# Fitting a minibinder to a short-chain dehydrogenase

The target is an NAD(P)-dependent dehydrogenase of the short-subunit alcohol dehydrogenase family, from Hyphomicrobiales. The site considered here comprises a β-strand and the helices and loops around it.

Target sequence: MIGTALRGAFMMSRAVAPMMIPARRGLIVNISFWAAQLYEGNAIYGIAKAAADKMAADFAHELRSHNVAAIALYPGLVRTEAVLENAEYFDMSNSESPQFIGHVIAGLWRDPALMLKSGHALIAAALAREYCITDIDGYRPVPLSAADFVRD

The 93-residue minibinder starts as: DDEELLEELLELLLEYMKEMFEELVKELLEEDDDDDDDDDDFGANFVIVIVDDGDGLYIYLELINDGGRRFIVIQFMISRSDDSPFNFFFFEQ

The predicted pose of the binder on its target:
């Protein structure tokens, strides 16, 4: 399981690396989550997300000389049809559309300081506020923090 | 311009991959009590890669969703030329 998730991300990087090296610029975004840094879900899930963060940091180091940024991105609760159909099991008060995540990634691509963000784990809702991006209904998702996952 | 097209493509790609997210969520919510070991490795990783090579933007998405039984790689190309076609690939192992 963990090896499978790591192998997939590694193989994807290997498949696209020949195109990135001669390119003008590039961006790799690993979709990660707060489970990389604290217990959420289960241990296997958390280890997979921690690996996504580590790969972003290492790829950033290796690709910086080629003008390629690599980051880990933390979405909040994303409003898929399955989440909406089961909203009673989720805290929907601070959720995000799939379109919102796409807009944040486009914001990263437009950021002239993108290479300064390379190697870091970045929170999608925090980037959106930096870029003045709102969700599709005008809502401004509140960035989650480690405190939001503390269990009493 | 190119960046507006990137934004629209990312929205479309995320909508396409939404079905995969929904299948994963449904498995979690159904809570199959079968205690099936086949379902013990749930780690969906999404990787988005954007490359600008001077001729166009290349967007790659990778989805790994069920214990390594499949790797789905989706490639789009946005040409800076009006004449260039979009390309779409699936890769399955």
């Amino acid at each position: 399981m963990i090896g499978t998730a790591l192998r997939g991300a590694f193989m994807m990087s290997r498949a696209v690396a020949p195109m990135m090296i001669p390119a003008r610029r590039g961006l790799i975004v690993n979709i990660s989550f707060w489970a990389a840094q604290l217990y959420e879900g289960n241990a296997i899930y958390g280890i997979a997300k921690a690996a996504a963060d580590k790969m972003a940091a290492d790829f950033a180091h290796e690709l910086r000389s080629h003008n390629v940024a690599a980051i880990a991105l933390y979405p909040g609760l994303v409003r898929t049809e399955a989440v909406l159909e089961n909203a009673e099991y989720f805290d929907m008060s601070n959720s995000e559309s799939p379109q919102f995540i796409g807009h944040v990634i486009a914001g990263l691509w437009r950021d002239p300081a993108l290479m300064l963000k390379s190697g870091h784990a970045l929170i999608a809702a925090a980037l959106a506020r930096e870029y003045c991006i709102t969700d599709i209904d005008g809502y401004r998702p509140v960035p989650l923090s480690a405190a939001d996952f503390v269990r009493d | 311009d190119d960046e507006e097209l990137l934004e629209e493509l990312l929205e479309l790609l995320l909508e396409y991959m939404k079905e995969m997210f929904e299948e994963l969520v449904k498995e979690l919510l159904e809570e199959d009590d079968d205690d099936d070991d086949d379902d013990d490795d749930f780690g969906a990783n999404f990787v988005i890669v954007i490359v600008d090579d001077g001729d166009g933007l290349y967007i790659y998405l990778e989805l790994i969703n069920d214990g390594g039984r499949r790797f789905i790689v989706i490639q789009f190309m946005i040409s800076r030329s009006d004449d260039s076609p979009f390309n779409f690939f699936f890769f399955e192992q």

Every structure and outcome below is computed, and none comes from experiment. Each step makes one or more replacements in the parent sequence, meaning the best design so far, and is judged against it.

## The binder's helix and strands

Problem: The starting binder has no reliable placement on the target, so its residues have no known partners. What does L29→D in its first helix do?

Solution: It is predicted to be neutral. Trading a hydrophobic side chain for an acid leaves the placement uncertain, and the parent sequence stays.

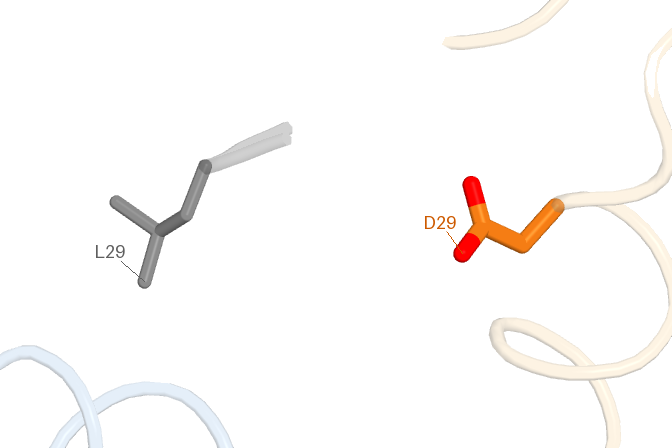
L29→D, with the old binder laid onto the new pose, shows the old side chain in gray and the new in orange, with no target residue (blue in these close-ups) near enough to draw. Throughout, dashed lines are the polar contacts of just the one model drawn; the text counts only contacts that most of the models share.

Problem: Binder V49, also without defined contacts, lies in the first strand. How does V49→F fare?

Solution: It ranks about level with the parent sequence. The added ring brings no dependable docking and is not kept.

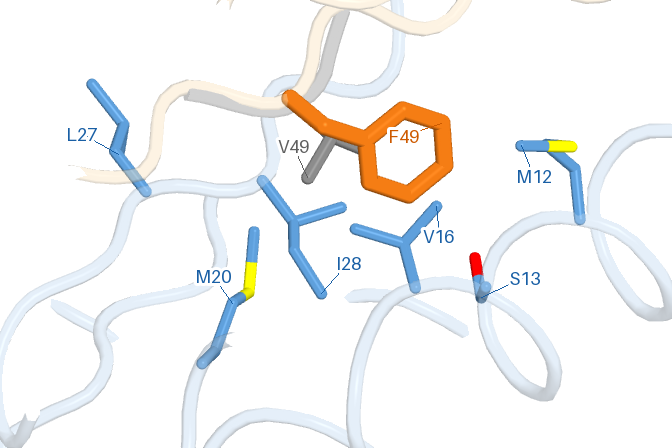
V49→F is shown with target residues including M12, V16, M20 and I28.

Problem: D52→S removes a charge from the same unplaced strand. Does that matter?

Solution: The design ranks lower. Neither version docks convincingly, so contacts cannot explain the drop.

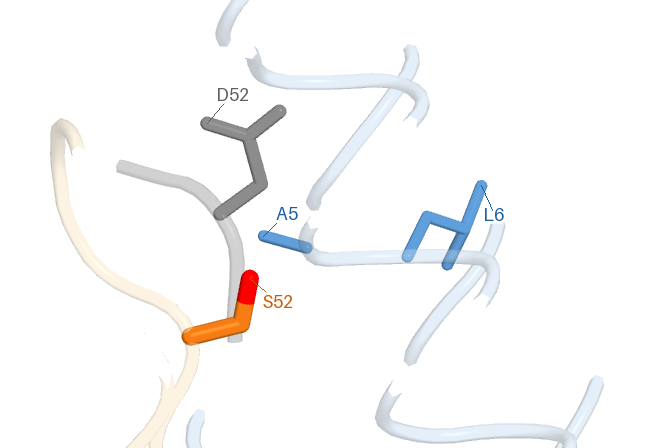
D52→S appears with target A5 and L6, the old binder laid onto the new pose.

Problem: What about L61→F, at a position in the binder's second strand with no established partner?

Solution: The replacement is predicted to be tolerated, but the binding mode stays unresolved and the parent sequence stands.

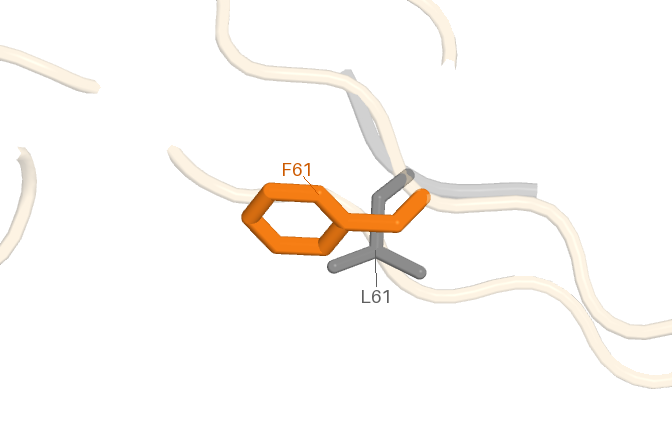
L61→F is shown with no target residue close enough to draw.

Problem: V49→A shrinks the first-strand valine, whose partners are still unknown. What follows?

Solution: The ranking hardly moves. Like phenylalanine, alanine yields no trustworthy complex, so valine remains.

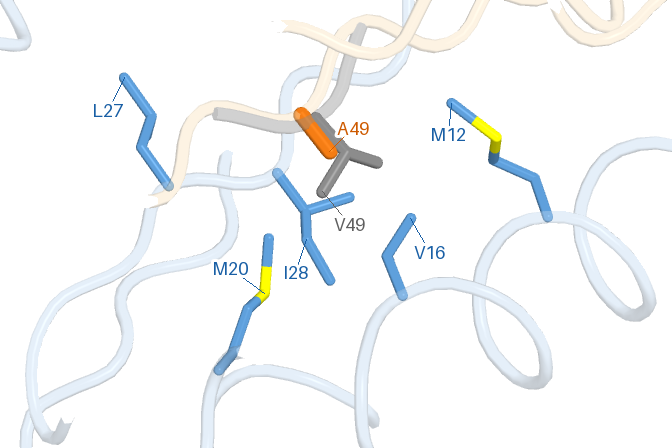
V49→A is shown with target M12, V16, M20, L27 and I28.

Problem: F46→T/I48→Y/I50→F redistributes bulk along one face of that undocked strand. Where does it rank?

Solution: It ranks lower. The placement is still uncertain, and the three effects cannot be separated.

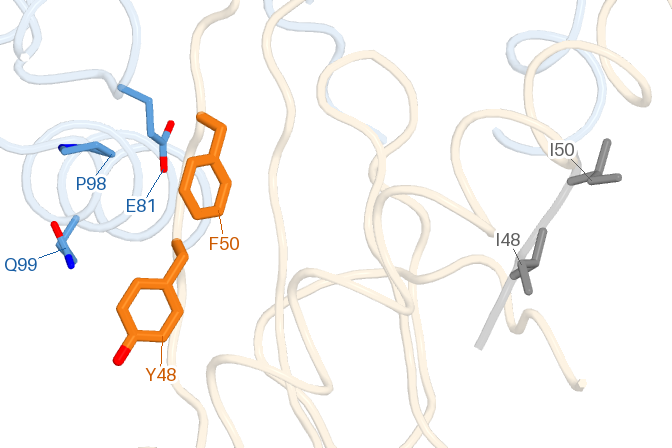
I48→Y and I50→F appear with target E81, P98 and Q99, the old binder laid onto the new pose.

Problem: I48→V trims a single carbon from a first-strand residue with no assigned contacts. What is the effect?

Solution: Predicted affinity rises, and this becomes the parent sequence. The binder now docks in a defined way, with its V48 making a backbone hydrogen bond to target V29 and resting against target I105. The two chains pair strand to strand. Valine keeps the β-branching that suits a strand, and its smaller size may let the backbones meet.

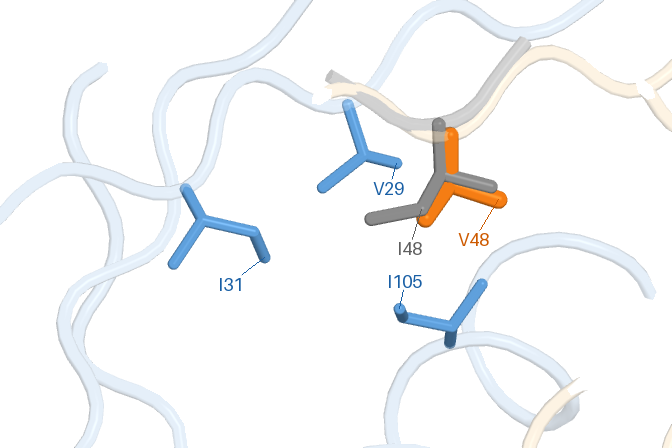
I48→V is shown with target V29, I31 and I105.

## Around the target's strand

Problem: In the binder's helix, E22 hydrogen-bonds to target T80 and the backbone of E81 and A82, close to E81's like charge. Binder L29 touches target A82, N86 and F90, while binder V48 meets target V29 and I105. What does E22→W/L29→Q/V48→I do?

Solution: It is predicted to be damaging, and the defined docking disappears. Restoring isoleucine could be enough, given its earlier behavior, but the helix replacements may contribute.

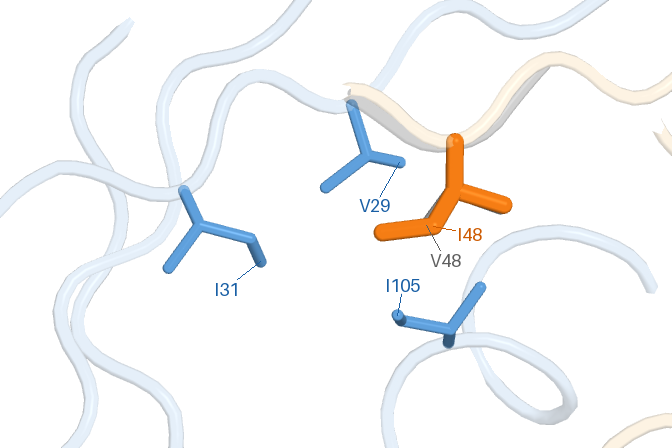
V48→I is shown with target V29, I31 and I105.

Problem: The binder's helix residue L13 touches target I105, its loop residue F42 touches target I44, and its strand residue V47 touches target M12. How does L13→Q/F42→S/V47→W compare?

Solution: It ranks lower and cannot be placed reliably. Two hydrophobic side chains turn polar and another grows much larger, so any of them might disturb the fit.

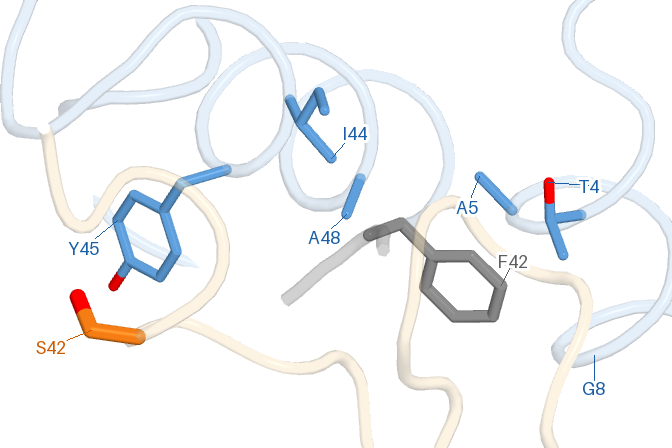
F42→S appears with target residues including I44, Y45 and A48, the variant laid onto the earlier pose.

Problem: I64, in the binder's second strand, lies against target G8 and M12. What comes of I64→Y?

Solution: Predicted affinity falls, and the docking becomes uncertain. Contact with a glycine means a close approach to the target's backbone, perhaps leaving too little room for tyrosine.

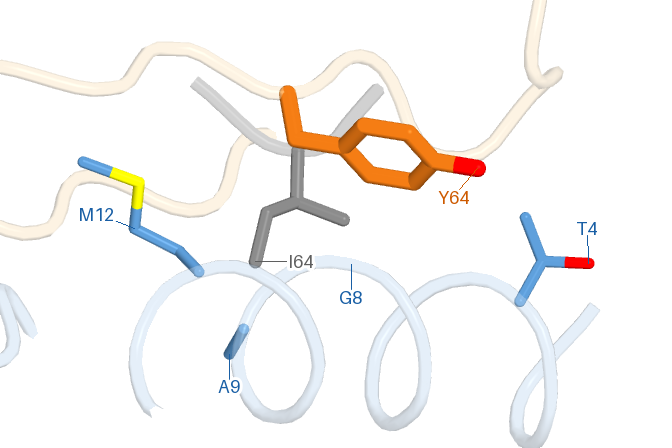
I64→Y is shown with target T4, G8, A9 and M12.

## Helix against helix

Problem: Binder L10, in the first helix, leans on H103 in a target helix. How is L10→Y received?

Solution: It is predicted to be strongly deleterious, with no dependable complex remaining. A rigid, polar-tipped ring probably fits poorly where leucine sits between the helices.

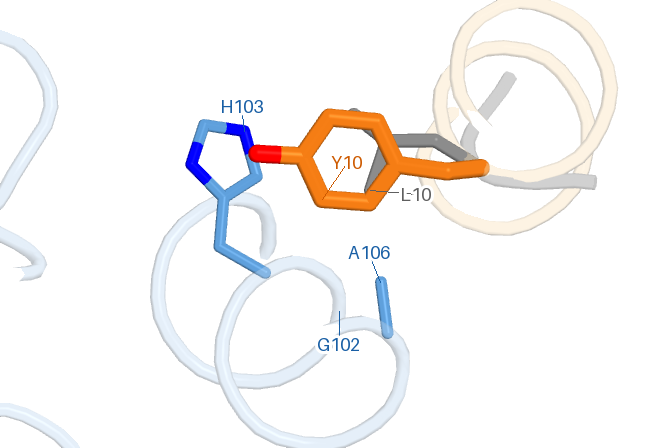
L10→Y is shown with target G102, H103 and A106.

Problem: One turn away, binder L6 touches target W109 and R110. How is L6→F received?

Solution: It is predicted to be strongly advantageous and joins the parent sequence. F6 keeps both partners and also reaches target A106, so its broader side chain may cover this patch better. The gain comes although binder L13 loses target I105, binder V25 loses target V83, and binder E22 loses its hydrogen bond to target A82.

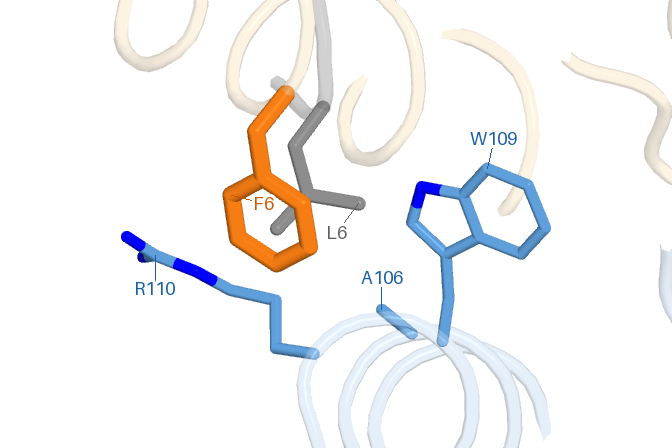
L6→F is shown with target A106, W109 and R110.

Problem: Along the binder's helix, K18 touches target P98, and F21 nestles among target I31, P75, V78, P98 and I101. In its second strand, Y60 touches target M19. What does K18→I/F21→Y/Y60→F do?

Solution: The design ranks far lower, and the binder shifts. Its I18 still meets target P98 and its F60 reaches target M12, V16 and M19, but Y21 has no lasting contact. Binder F6 also loses target R110, and binder L14 loses target Q99 and H103. The cost of burying a hydroxyl in a hydrophobic pocket is a plausible cause, though this step does not isolate it.

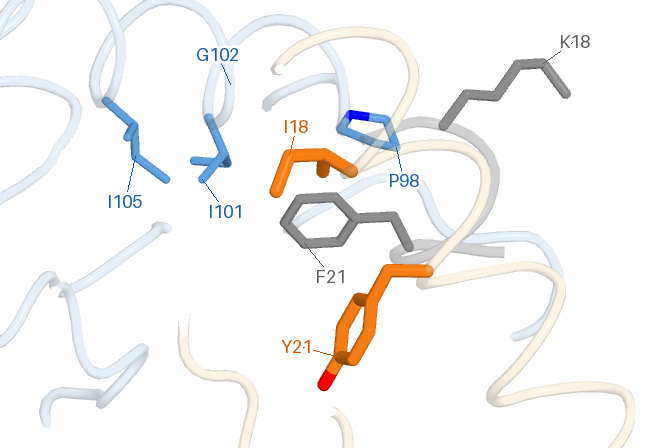
F21→Y and K18→I appear with target P98, I101, G102 and I105, the old binder laid onto the new pose.

## The paired strands

Problem: Binder F46 lies against target I31, and their backbones are hydrogen-bonded. What happens with F46→Y?

Solution: Predicted affinity falls sharply. Y46 keeps both interactions, yet the binder moves. Its V49 gains target M12, while its M17, L28 and V48 lose target G102, Y45 and I105, respectively. The hydroxyl may be hard to accommodate, but the local contacts do not show why.

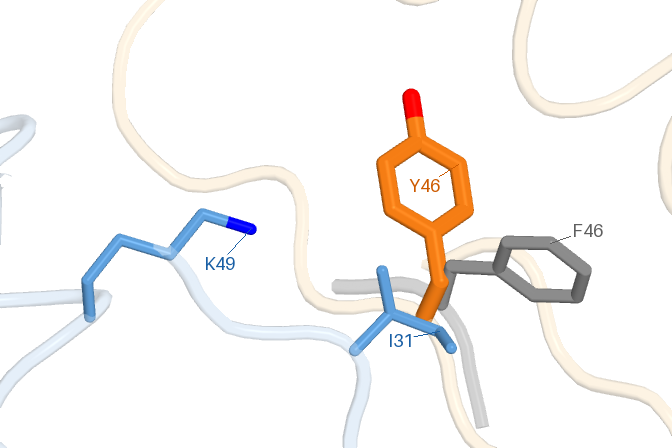
F46→Y is shown with target I31 and K49.

Problem: Binder V49 now rests on target M20 and I28. Where does V49→G rank?

Solution: It ranks far lower, with no reliable docking. Glycine removes the side chain and probably loosens the strand. Alanine and phenylalanine were neutral here, but in a parent sequence with no defined interface to lose.

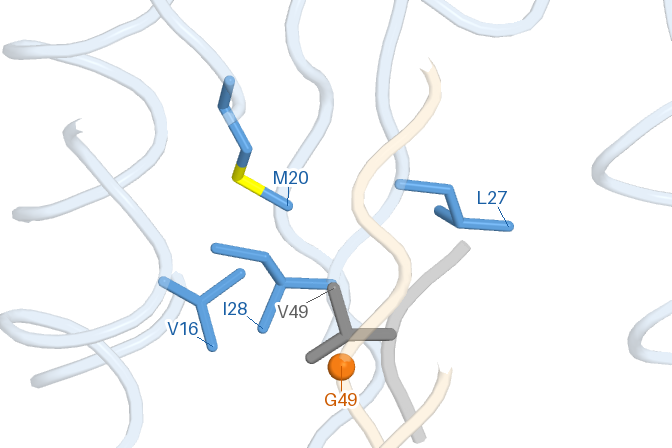
V49→G appears with target V16, M20, L27 and I28, the variant laid onto the earlier pose.

## Across the binding face

Problem: In the binder's helix, E7 has no persistent partner, and L14 touches target Q99, G102 and H103. Binder F46 pairs with target I31. What results from E7→D/L14→M/F46→I?

Solution: The combination is predicted to be beneficial, and all three are carried forward. D7 has no stable contact, M14 touches target Q99 and H103, and I46 preserves the bonding and packing with target I31. Binder L10 gains target A106, and binder L13 gains target G102 and I105. Meanwhile binder F6, V49 and E62 lose target W109, M20 and M12, respectively. The helix may sit more snugly, and isoleucine suits a strand, but no single replacement can take the credit.

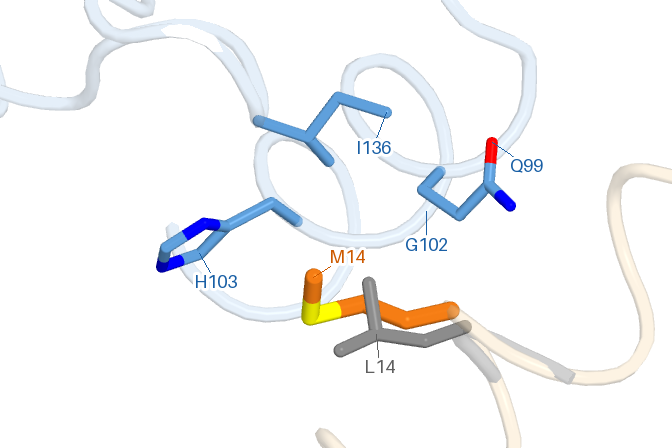
L14→M is shown with target Q99, G102, H103 and I136.

Problem: Binder F6 touches target A106 and R110. Binder E22 touches target T80 and E81, hydrogen-bonding to the latter's backbone, and binder loop residue G54 grazes target R24. What does F6→E/E22→D/G54→A do?

Solution: It is predicted to be neutral, so the parent sequence is retained. E6 makes a salt bridge, a backbone hydrogen bond and packing contact with target R110. D22 keeps the bond to target E81, still near its like charge, and A54 has no regular partner. Binder K18 gains a salt bridge to target E81. Binder V47 and V51 lose target M11 and M19, and binder R70 is no longer near the like-charged target R14. Better charge pairing may offset the lost packing.

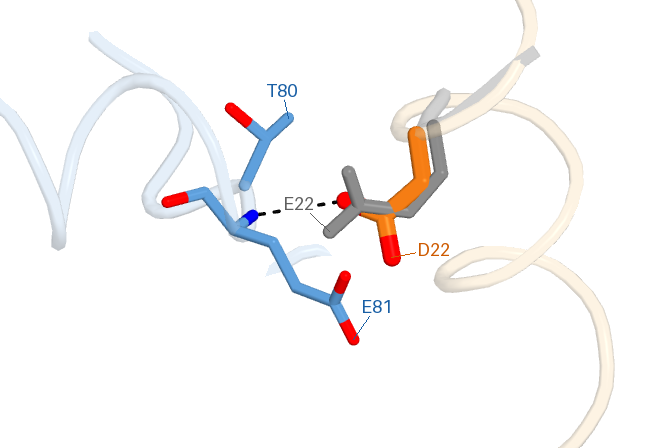
E22→D is shown with target T80 and E81.

## What this target asks of a binder

The best design carries L6→F/E7→D/L14→M/F46→I/I48→V. It ranks far above the start, and its interface is predicted with confidence.

Its sequence is: DDEELFDELLELLMEYMKEMFEELVKELLEEDDDDDDDDDDFGANIVVVIVDDGDGLYIYLELINDGGRRFIVIQFMISRSDDSPFNFFFFEQ

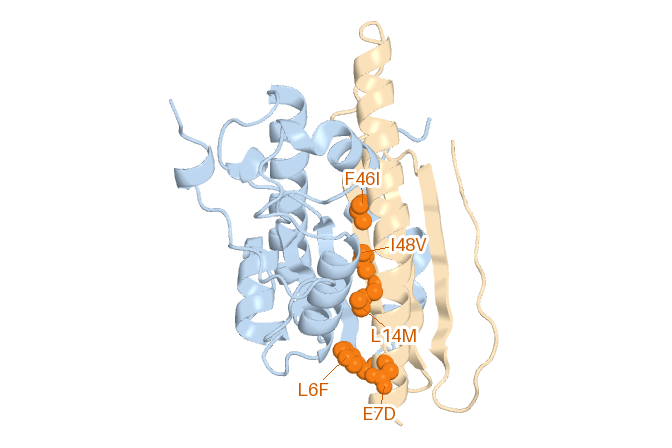
The whole complex shows the target in pale blue and the binder in pale orange, with side chains that differ from the start as orange spheres.

The predictions favor a binder strand that pairs with the target's. Binder I46, V48, I50 and D52 make backbone hydrogen bonds to target I31, V29, L27 and R24/R25, respectively. Hydrophobic, β-branched side chains suit the middle of this strand: valine rather than isoleucine at 48, valine at 49, and isoleucine at 46, where phenylalanine also fits.

They also favor a hydrophobic helix face, with binder F6, L10, L13, M14 and M17 lying along target P98 to R110 and binder F21 filling the adjoining pocket. At binder position 6, phenylalanine ranks well above leucine, while a glutamate paired with target R110 is tolerated alongside other replacements.

The predictions argue against glycine at binder position 49 and tyrosine at 10, 46 and 64. Tyrosine at 21 and polar residues at 13 and 42 are also suspect, although each was tried only in combination.